The starting design is a 124-residue nanobody, modelled with all three CDR loops against a patch of strands and loops on its target, dihydrodipicolinate reductase from Pseudomonadota.

Target: MRYSTGFKTLLFASVLFSFPLMSAAQTNEWITEEDRFINLIDGKKLKRFLIELSVQTDGTITGMGAGTDVTGNWNWQDNYFCRNLSWGNRDLGSDCQKVELKDKKLFFTSDRGLGTTAGFTIQEYLP

Starting nanobody: QVQLQESGGGLVQAGGSLRLSCTVSGRTDSIPSMGWFRQAAGKGREFVAAMGWRNDSTYHTDSVKGRFTISKDSAKNTMYLQMNSLKPEDTAVYYCAHLRYLDDPEDSDKYVNWGQGTQVTVSS

Folding the sequences together gives this model.
């Protein structure tokens, strides 16, 4: 995936005129701040095939994976979402992940952005 | 010990339909999901579709979405792949398998107990 945001810029001699905006290529927003992350997940469910998670503002994770409970904890470290998870009795381990937002989906890339990516749809908590 | 067996393959003209079956025997209560993969001659295994075994979640790769439908009959311990609007590029050996643990449904390395496969040939 490619990140690009920006405005087209004209030369200095043309600074007196409006600069054309450079069209951004298809990009994800890298979520680097905990407050931004909390605003995205608070009161929401994160869903993908087989998996439904609630990432709670108190640092807990709860949910279901393929009919079995998922539990864990998270905290924000620098620019990364760091979590530990269990699927039933199976320890899924700890990992710090790069978080990106695109089109109402959150993408978590393991190993601080160097690993594999899992995409989740953000859904409102249903009444 | 879980064992899987595919059936329902065959020769069909382009635009036609086939329904594949994957019968599951043995202990199934720990299976998180089942999947269909296919392997054309000289190619690696390609993910086709997956279905939760203990829920109704389904997932299809883009190239078959709208044409193929994965389903199951829990009473018969059988998973199905309904394949409609078949194209010559759908020609392959189709395999079923299941995830050992909750993991990426597209990663064939995470699947176990692969069936023997069933040939689907789509003539133009």
């Amino acid at each position: 995936m490619r990140y690009s945001t920006g405005f087209k810029t004209l030369l200095f001699a043309s600074v007196l005129f409006s600069f054309p905006l450079m069209s951004a290529a298809q990009t994800n927003e890298w979520i680097t701040e905990e407050d931004r992350f909390i605003n995205l997940i608070d009161g929401k469910k994160l869903k993908r095939f087989l998996i439904e998670l609630s990432v709670q503002t108190d640092g807990t994770i709860t949910g279901m994976g393929a009919g079995t409970d998922v539990t864990g904890n998270w905290n924000w470290q620098d620019n990364y979402f760091c979590r530990n998870l269990s699927w039933g009795n199976r320890d899924l381990g700890s990992d710090c992940q790069k978080v990106e937002l695109k089109d109402k989906k959150l993408f978590f890339t393991s190993d601080r952005g160097l690993g594999t990516t899992a995409g989740f749809t953000i859904q409102e908590y249903l009444p | 010990q879980v064992q899987l067996q595919e059936s329902g393959g065959g020769l069909v003209q382009a635009g036609g339909s086939l329904r594949l079956s994957c019968t599951v025997s043995g202990r199934t209560d720990s299976i998180p999901s089942m999947g269909w993969f296919r392997q054309a001659a000289g190619k690696g295994r390609e993910f086709v579709a997956a279905m939760g075994w203990r829920n109704d979640s389904t997932y299809h790769t883009d190239s078959v979405k709208g044409r193929f439908t994965i389903s199951k009959d829990s009473a018969k311990n059988t998973m199905y792949l309904q394949m409609n609007s078949l194209k010559p590029e759908d020609t392959a050996v189709y395999y079923c398998a299941h995830l050992r643990y909750l993991d990426d449904p597209e990663d064939s390395d995470k699947y176990v107990n692969w069936g023997q496969g069933t040939q689907v040939t789509v003539s133009s």

Every structure and binding effect here is computed; nothing is measured. Numbering runs sequentially along each chain, not by an antibody scheme.

The binder's Ser33, Ala50, Ser57, Tyr59 and Pro105 gather around the target's Phe49. Its Pro32, Tyr101 and Leu102 meet the target's Trp87, and its Arg54 hydrogen bonds to the target's Thr68. Each step changes binder residues in the running best, which is initially this design.

Q: Asn55 in CDR2 grazes the target's Leu50, Ala66 and Gly67, while Ser108 in CDR3 has no lasting contact. How would you describe the predicted impact of Asn55 to Val with Ser108 to Ala?

A: Positive, most likely, and both changes carry forward. Val55 rests against the target's Ala66, while Ala108 stays out of steady contact. A compact nonpolar side chain plausibly suits this nonpolar loop better than an amide, though neither change is tested alone.

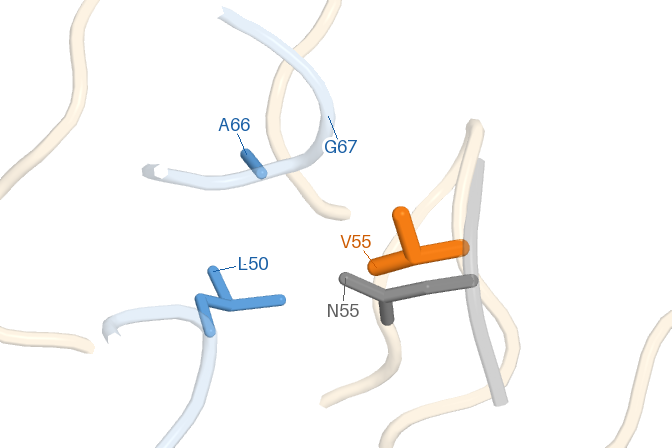
Asn55 to Val, with the old side chain gray, the new one orange, and the target's Leu50, Ala66 and Gly67 blue. Here and below, any dashes link polar atoms that lie close in one sampled model; the text follows the consensus of the predictions, so the two can differ.

Q: Leu99 in CDR3 has no steady hold on the target. Is the Leu99 to Lys variant worth synthesizing if my goal is tighter binding?

A: No, it is predicted to bind far worse, and no reliable bound arrangement emerges. Target contacts do not explain this. Perhaps the leucine supports the shape of CDR3 in a way a charged lysine cannot.

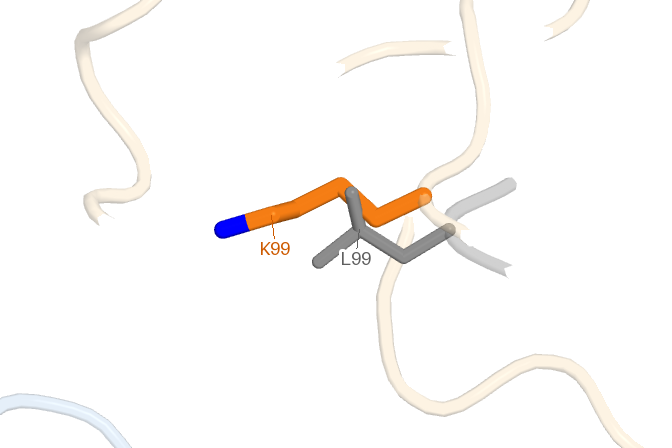
Leu99 to Lys, with no target residue near enough to draw.

Q: Pro32 in CDR1 leans on the target's Trp87. Is Pro32 to Val an upgrade?

A: No, it is predicted to be more of a sidegrade, so proline stays. Val32 also meets the target's Trp87, suggesting either small nonpolar residue serves. Elsewhere, Val55 gains contact with the target's Leu50 as Leu102 loses it, and Arg54 gives up hydrogen bonds to the target's Thr68 and Ala66 backbone.

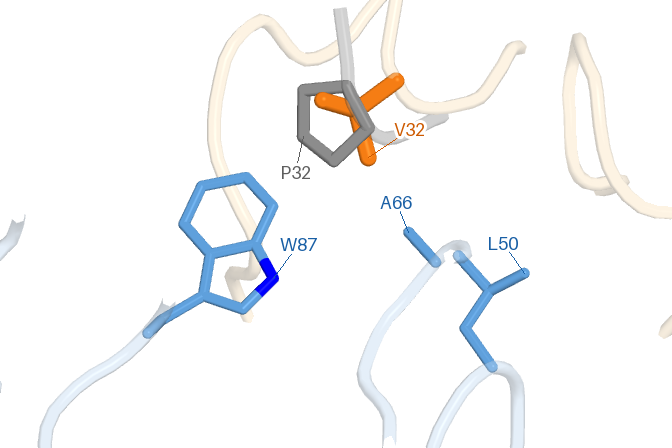
Pro32 to Val, with the target's Leu50, Ala66 and Trp87.

Q: In CDR2, Ser57 touches the target's Phe49 and Leu50, and Tyr59 shares that phenylalanine. Tyr101 in CDR3 meets the target's Trp87 and Arg90. Is it true that Ser57 to Met, Tyr59 to Phe and Tyr101 to Glu would leave binding unaffected?

A: No, predicted binding drops sharply. The variant cannot be placed with confidence, so its contacts are unknown. Losing two hydroxyls in CDR2 could matter, as could putting a charge beside the target's tryptophan.

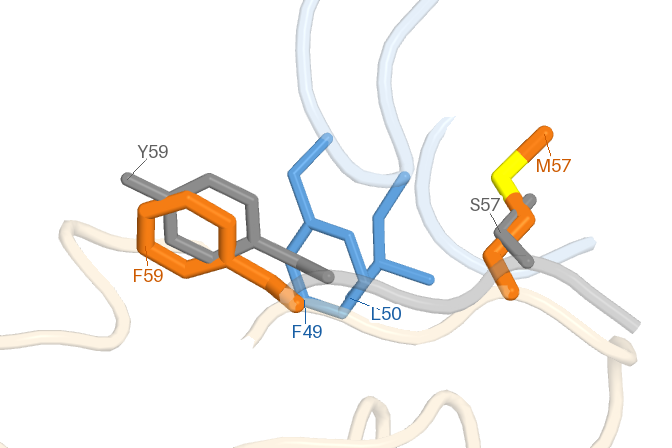
Ser57 to Met and Tyr59 to Phe, with the target's Phe49 and Leu50.

Q: Ser33 in CDR1 lies against the target's Phe49 and Leu50, which Gly52 in CDR2 only brushes. Leu102 in CDR3 contacts the target's Leu50, Ile51, Gly65 and Trp87. What impact would you expect from Ser33 to Thr, Gly52 to Ser and Leu102 to Met?

A: Strongly negative, by prediction, with no dependable model of the complex. Each change adds bulk or length near the target's Leu50, so crowding is plausible, but no single change can be blamed.

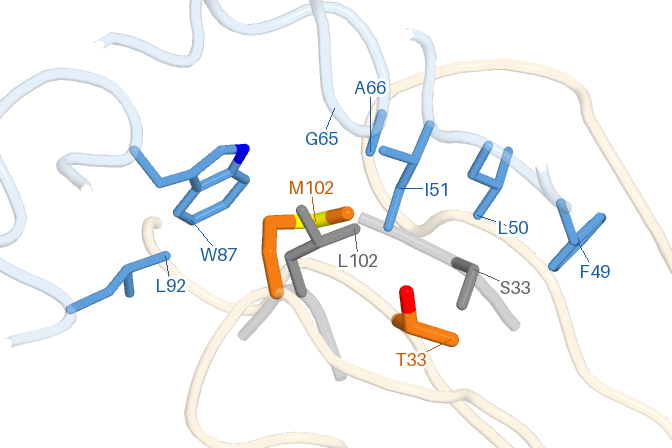
Leu102 to Met and Ser33 to Thr, with target residues including Phe49, Leu50, Ile51 and Trp87.

Q: Val55 rests on the target's Ala66, and Leu102 on the target's Leu50, Ile51, Gly65 and Trp87. For tighter binding, is Val55 to Tyr with Leu102 to Met worth making?

A: No, it is expected to bind much worse. It finds no convincing position on the target. Tyrosine may be too large for its spot, or flexible methionine may fit less snugly than branched leucine.

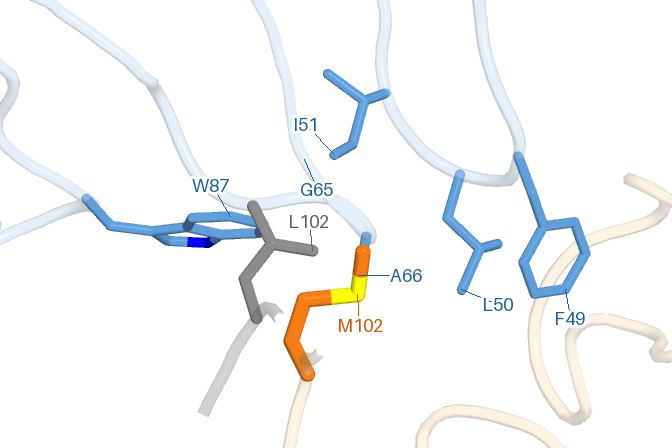
Leu102 to Met, with target residues including Leu50, Ile51, Gly65 and Trp87.

Q: Pro32 touches the target's Trp87, Arg100 in CDR3 has no stable contact, and Tyr101 meets the target's Trp87 and Arg90. Is Pro32 to Val with Arg100 to Thr and Tyr101 to Gly an upgrade?

A: Yes, a predicted upgrade, and all three join the running best. Val32 keeps the tryptophan contact, the Thr100 backbone hydrogen bonds to the target's Arg90, and Gly101 only skims the tyrosine's former partners. Arg54 again loses its hydrogen bonds, and Leu102 its contact with the target's Leu50. Since Val32 alone makes little difference, the CDR3 changes probably matter, perhaps by removing a positive charge near the target's arginine and letting the backbone approach it.

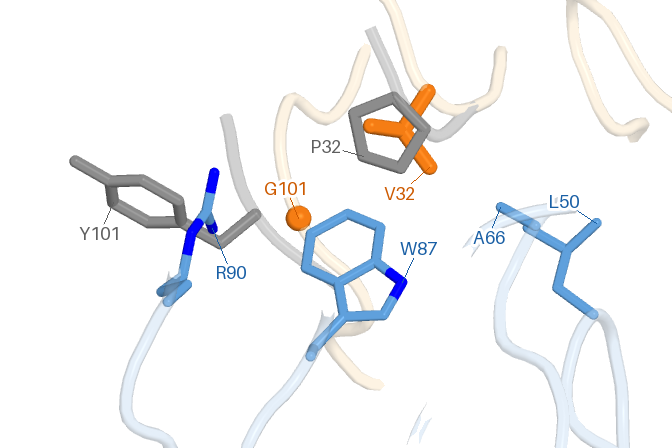
Pro32 to Val and Tyr101 to Gly, with the target's Leu50, Ala66, Trp87 and Arg90.

Q: Ser57, Tyr59 and CDR3's Pro105 all press against the target's Phe49. Is it true that Ser57 to Thr, Tyr59 to Thr and Pro105 to Arg would leave binding as it is?

A: No, computed binding drops. All three replacements still reach the phenylalanine, and Thr57 adds the target's Leu50, so the contacts do not explain the decline. The tyrosine and proline rings may simply make a better-shaped pocket.

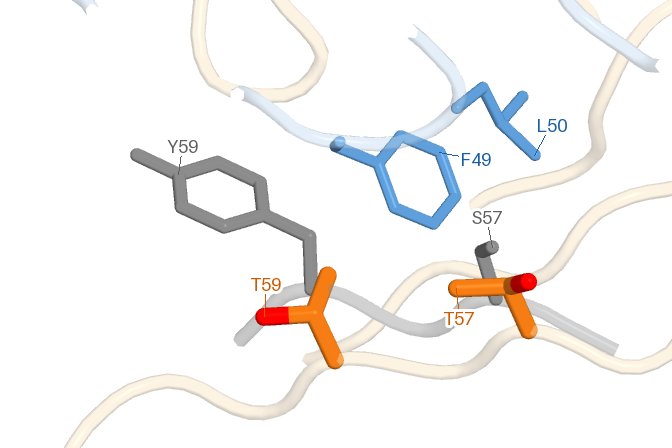
Ser57 to Thr and Tyr59 to Thr, with the target's Phe49 and Leu50.

Q: Gly52 lightly brushes the target's Phe49 and Leu50. How would you describe the modelled impact of Gly52 to Asp?

A: Strongly negative, most likely. Asp52 presses against the target's Phe49, Leu50 and Ala66. Ser33 and Leu102 gain contact with the target's Leu50, but Val55 and Ser57 part from the target's Ala66 and Phe49, respectively. A carboxylate wedged among nonpolar groups probably sheds water at a cost and displaces its neighbours.

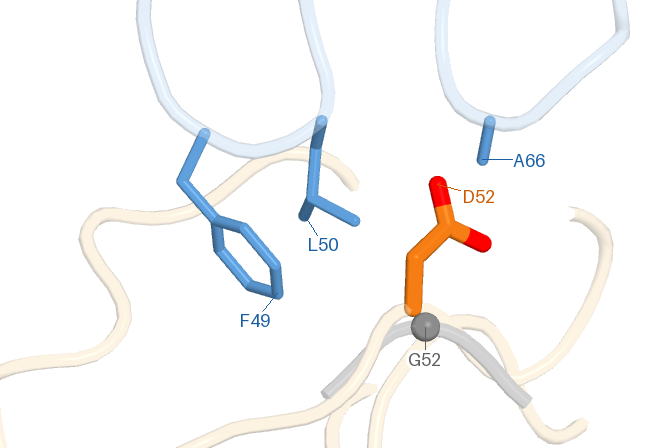
Gly52 to Asp, with the target's Phe49, Leu50 and Ala66.

Q: Ser57 contacts the target's Phe49, Gly101 skims the target's Trp87 and Arg90, and Leu102 sits against the target's Ile51, Gly65 and Trp87. Is Ser57 to Lys with Gly101 to Lys and Leu102 to Met worth synthesizing?

A: No, predicted binding is far weaker. The nanobody shifts: Lys57 touches the target's Leu50 instead, Lys101 finds no steady partner, and Met102 keeps the leucine's contacts. The added positive charges may be unwelcome at a site bearing the target's Lys47, Arg48 and Arg90.

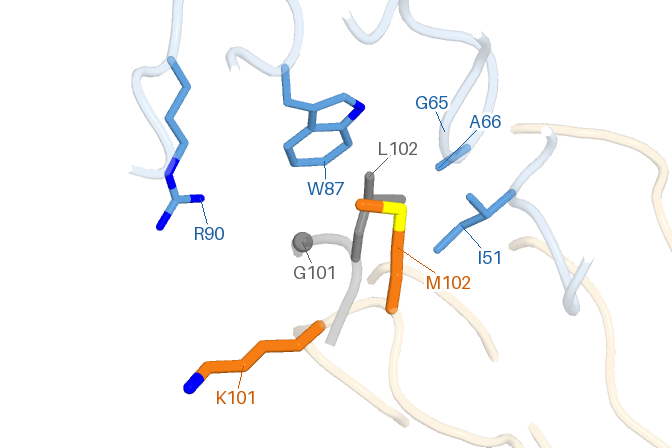
Leu102 to Met and Gly101 to Lys, with target residues including Ile51, Trp87 and Arg90.

Q: Ser57 lies against the target's Phe49. Is Ser57 to Glu an upgrade?

A: Yes, a computed upgrade, and it becomes the running best. Glu57 forms a salt bridge with the target's Lys47, lies along the target's Phe49 and Leu50, and hydrogen bonds to that leucine's backbone. Glutamate seems to suit the spot because its methylenes cover nonpolar surface while its carboxylate can reach a charge beyond serine's range.

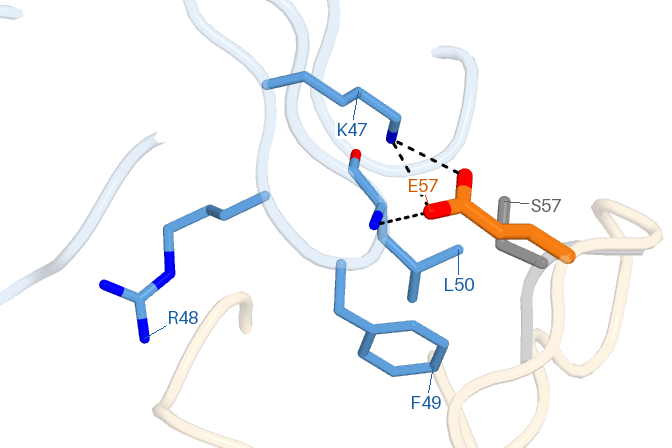
Ser57 to Glu, with the target's Lys47, Arg48, Phe49 and Leu50.

Q: Met51 in CDR2 grazes the target's Phe49, Pro105 rests on it, and Glu57 engages the target's Lys47, Phe49 and Leu50. Would Met51 to Leu, Glu57 to Phe and Pro105 to Leu leave binding unaffected?

A: No, binding is predicted to fall steeply, with no trustworthy placement. Phenylalanine cannot make glutamate's salt bridge, which is one likely cost, and losing proline may also loosen CDR3.

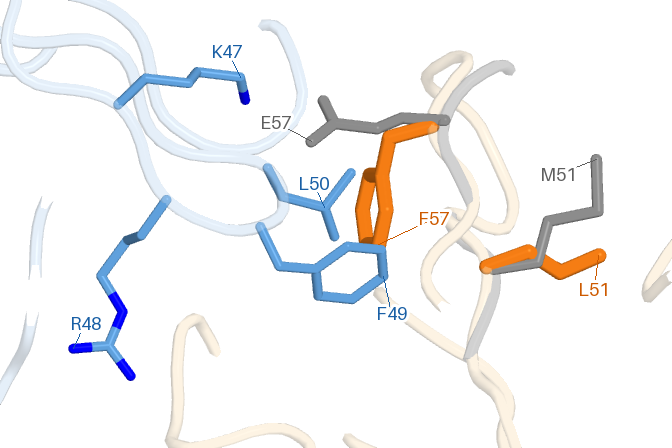
Glu57 to Phe and Met51 to Leu, overlaid on the earlier design's pose, with the target's Lys47, Arg48, Phe49 and Leu50.

Q: Tyr59 contacts the target's Phe49, and Leu102 the target's Ile51, Gly65 and Trp87. What is the expected impact of Tyr59 to Arg with Leu102 to Tyr?

A: Very negative, most likely. Arg59 still meets the phenylalanine. Tyr102 touches the target's Ile51, Ala66 and Trp87, and its backbone hydrogen bonds to the target's Arg48, while Val55 loses the target's Leu50. The larger ring may disturb the fit by more than the new bond repays, though Arg59 could share the blame.

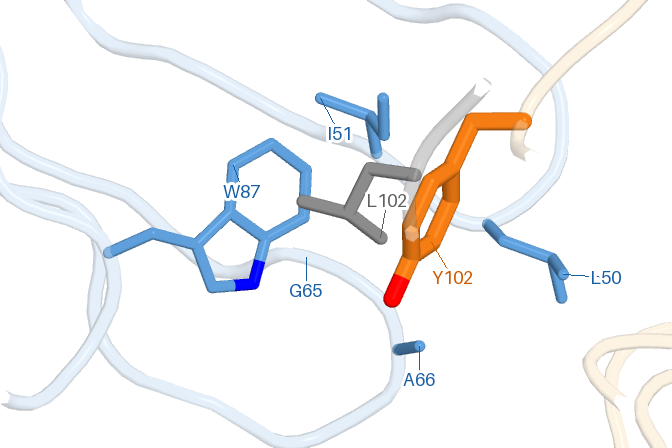
Leu102 to Tyr, with the target's Leu50, Ile51, Gly65, Ala66 and Trp87.

Q: Ala50 in CDR2 touches the target's Phe49, Glu57 holds the target's Lys47, Phe49 and Leu50, and Asp104 in CDR3 forms a salt bridge with the target's Arg48. Is Ala50 to Asp with Glu57 to Gly and Asp104 to Ser worth making?

A: No, it is modelled to bind far worse. Both salt bridges vanish, leaving Gly57 and Ser104 with only faint contacts, and Asp50 sits against the phenylalanine. Ser33 and Val55 also lose the target's Phe49 and Leu50, respectively. Charge has in effect moved from paired positions to a nonpolar one, probably a poor trade.

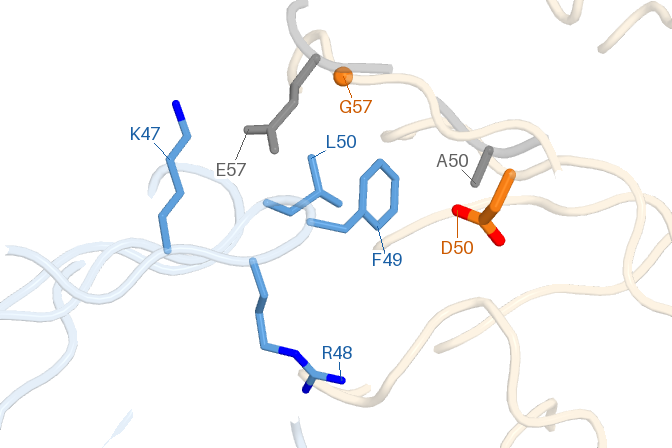
Glu57 to Gly and Ala50 to Asp, with the target's Lys47, Arg48, Phe49 and Leu50.

Q: Leu102 sits among the target's Ile51, Gly65 and Trp87. Is Leu102 to Tyr by itself an upgrade?

A: No, a large predicted downgrade. Tyr102 keeps the target's Ile51 and Trp87 but trades Gly65 for Ala66, and Val55 again loses the target's Leu50. This change is enough on its own, probably because the long, flat ring fits poorly where leucine nestles.

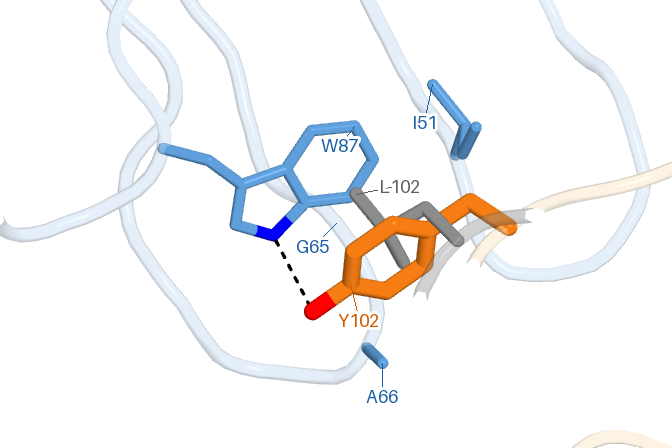
Leu102 to Tyr, with the target's Ile51, Gly65, Ala66 and Trp87.

Q: Val55 touches the target's Leu50 and Ala66, and Asp104 pairs with the target's Arg48. Is it true that Val55 to Phe with Asp104 to Glu would leave binding unchanged?

A: No, binding is expected to drop. Glu104 keeps the salt bridge, while Phe55 lies on the target's Ala66 and Gly67 and no longer on Leu50. That exchange may be costly, or the longer acid may pair less well.

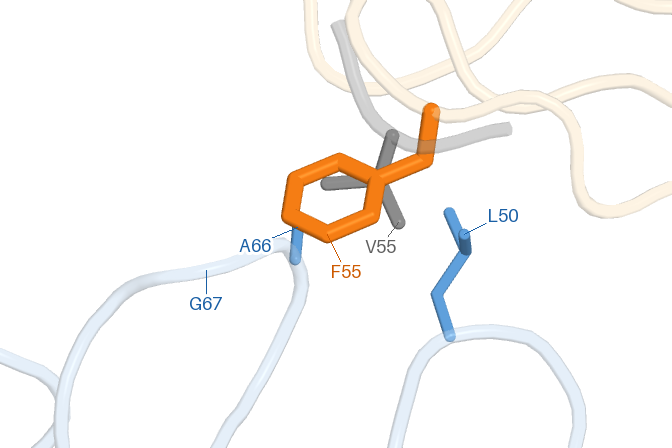
Val55 to Phe, with the target's Leu50, Ala66 and Gly67.

Q: Ser33 contacts the target's Phe49, Thr58 in CDR2 just brushes it, and Val55 meets the target's Leu50 and Ala66. How would you describe the impact of Ser33 to Arg, Val55 to Ile and Thr58 to Leu?

A: Strongly negative, the prediction says, and the bound arrangement is uncertain. Arginine may overfill serine's place beside the phenylalanine, but the three effects cannot be separated.

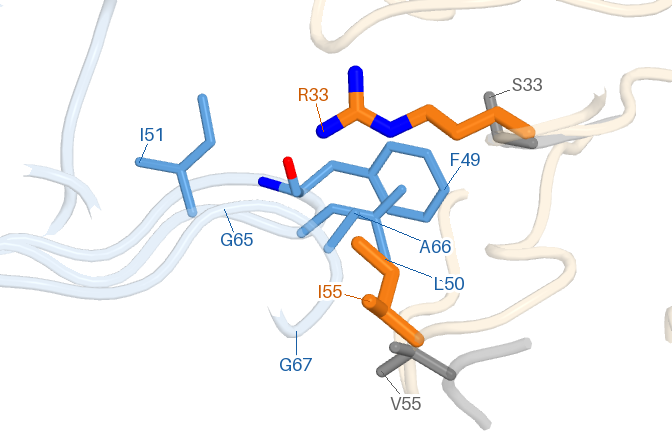
Val55 to Ile and Ser33 to Arg, overlaid on the earlier design's pose, with target residues including Phe49, Leu50 and Ala66.

The overall best carries Pro32 to Val, Asn55 to Val, Ser57 to Glu, Arg100 to Thr, Tyr101 to Gly and Ser108 to Ala. It is predicted to bind far better than the start, with a confidently modelled interface.

Final nanobody: QVQLQESGGGLVQAGGSLRLSCTVSGRTDSIVSMGWFRQAAGKGREFVAAMGWRVDETYHTDSVKGRFTISKDSAKNTMYLQMNSLKPEDTAVYYCAHLTGLDDPEDADKYVNWGQGTQVTVSS

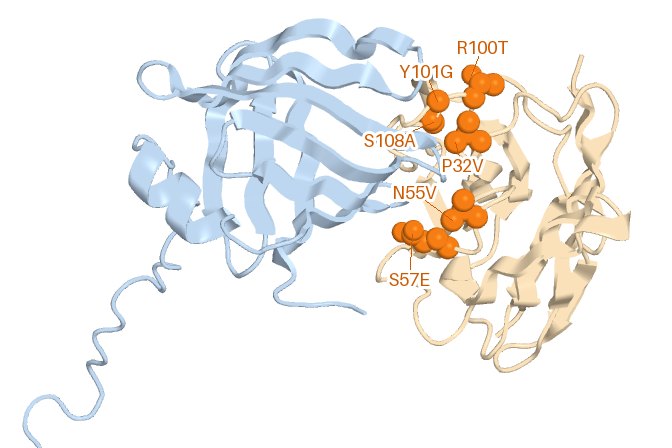
The whole final complex, with the target pale blue, the binder pale orange, and side chains that differ from the start as orange spheres.

The predictions favor a binder that closely fits the target's nonpolar patch and offers acids to the positive charges beside it. The target's Phe49 is enclosed by the binder's small Ser33 and Ala50 and the rings of Tyr59 and Pro105. Modest aliphatic side chains cover the rest: Val55 on the target's Leu50 and Ala66, Leu102 on the target's Ile51, Gly65 and Trp87, and valine or proline at binder position 32 on that same tryptophan. Glu57 and Asp104 pair with the target's Lys47 and Arg48, and Glu57 is the only gain traced to a single change. In CDR3, Thr100 and Gly101 are favored together, as tested alongside Val32.

The clearest things to avoid in the binder, each shown by a lone change, are aspartate at 52, lysine at 99 and tyrosine at 102. With less certainty, since they come in combinations, the predictions also disfavor larger residues at 33, aromatics at 55, methionine at 102, an acid at 50, lysines at 57 and 101, and the loss of the two salt bridges.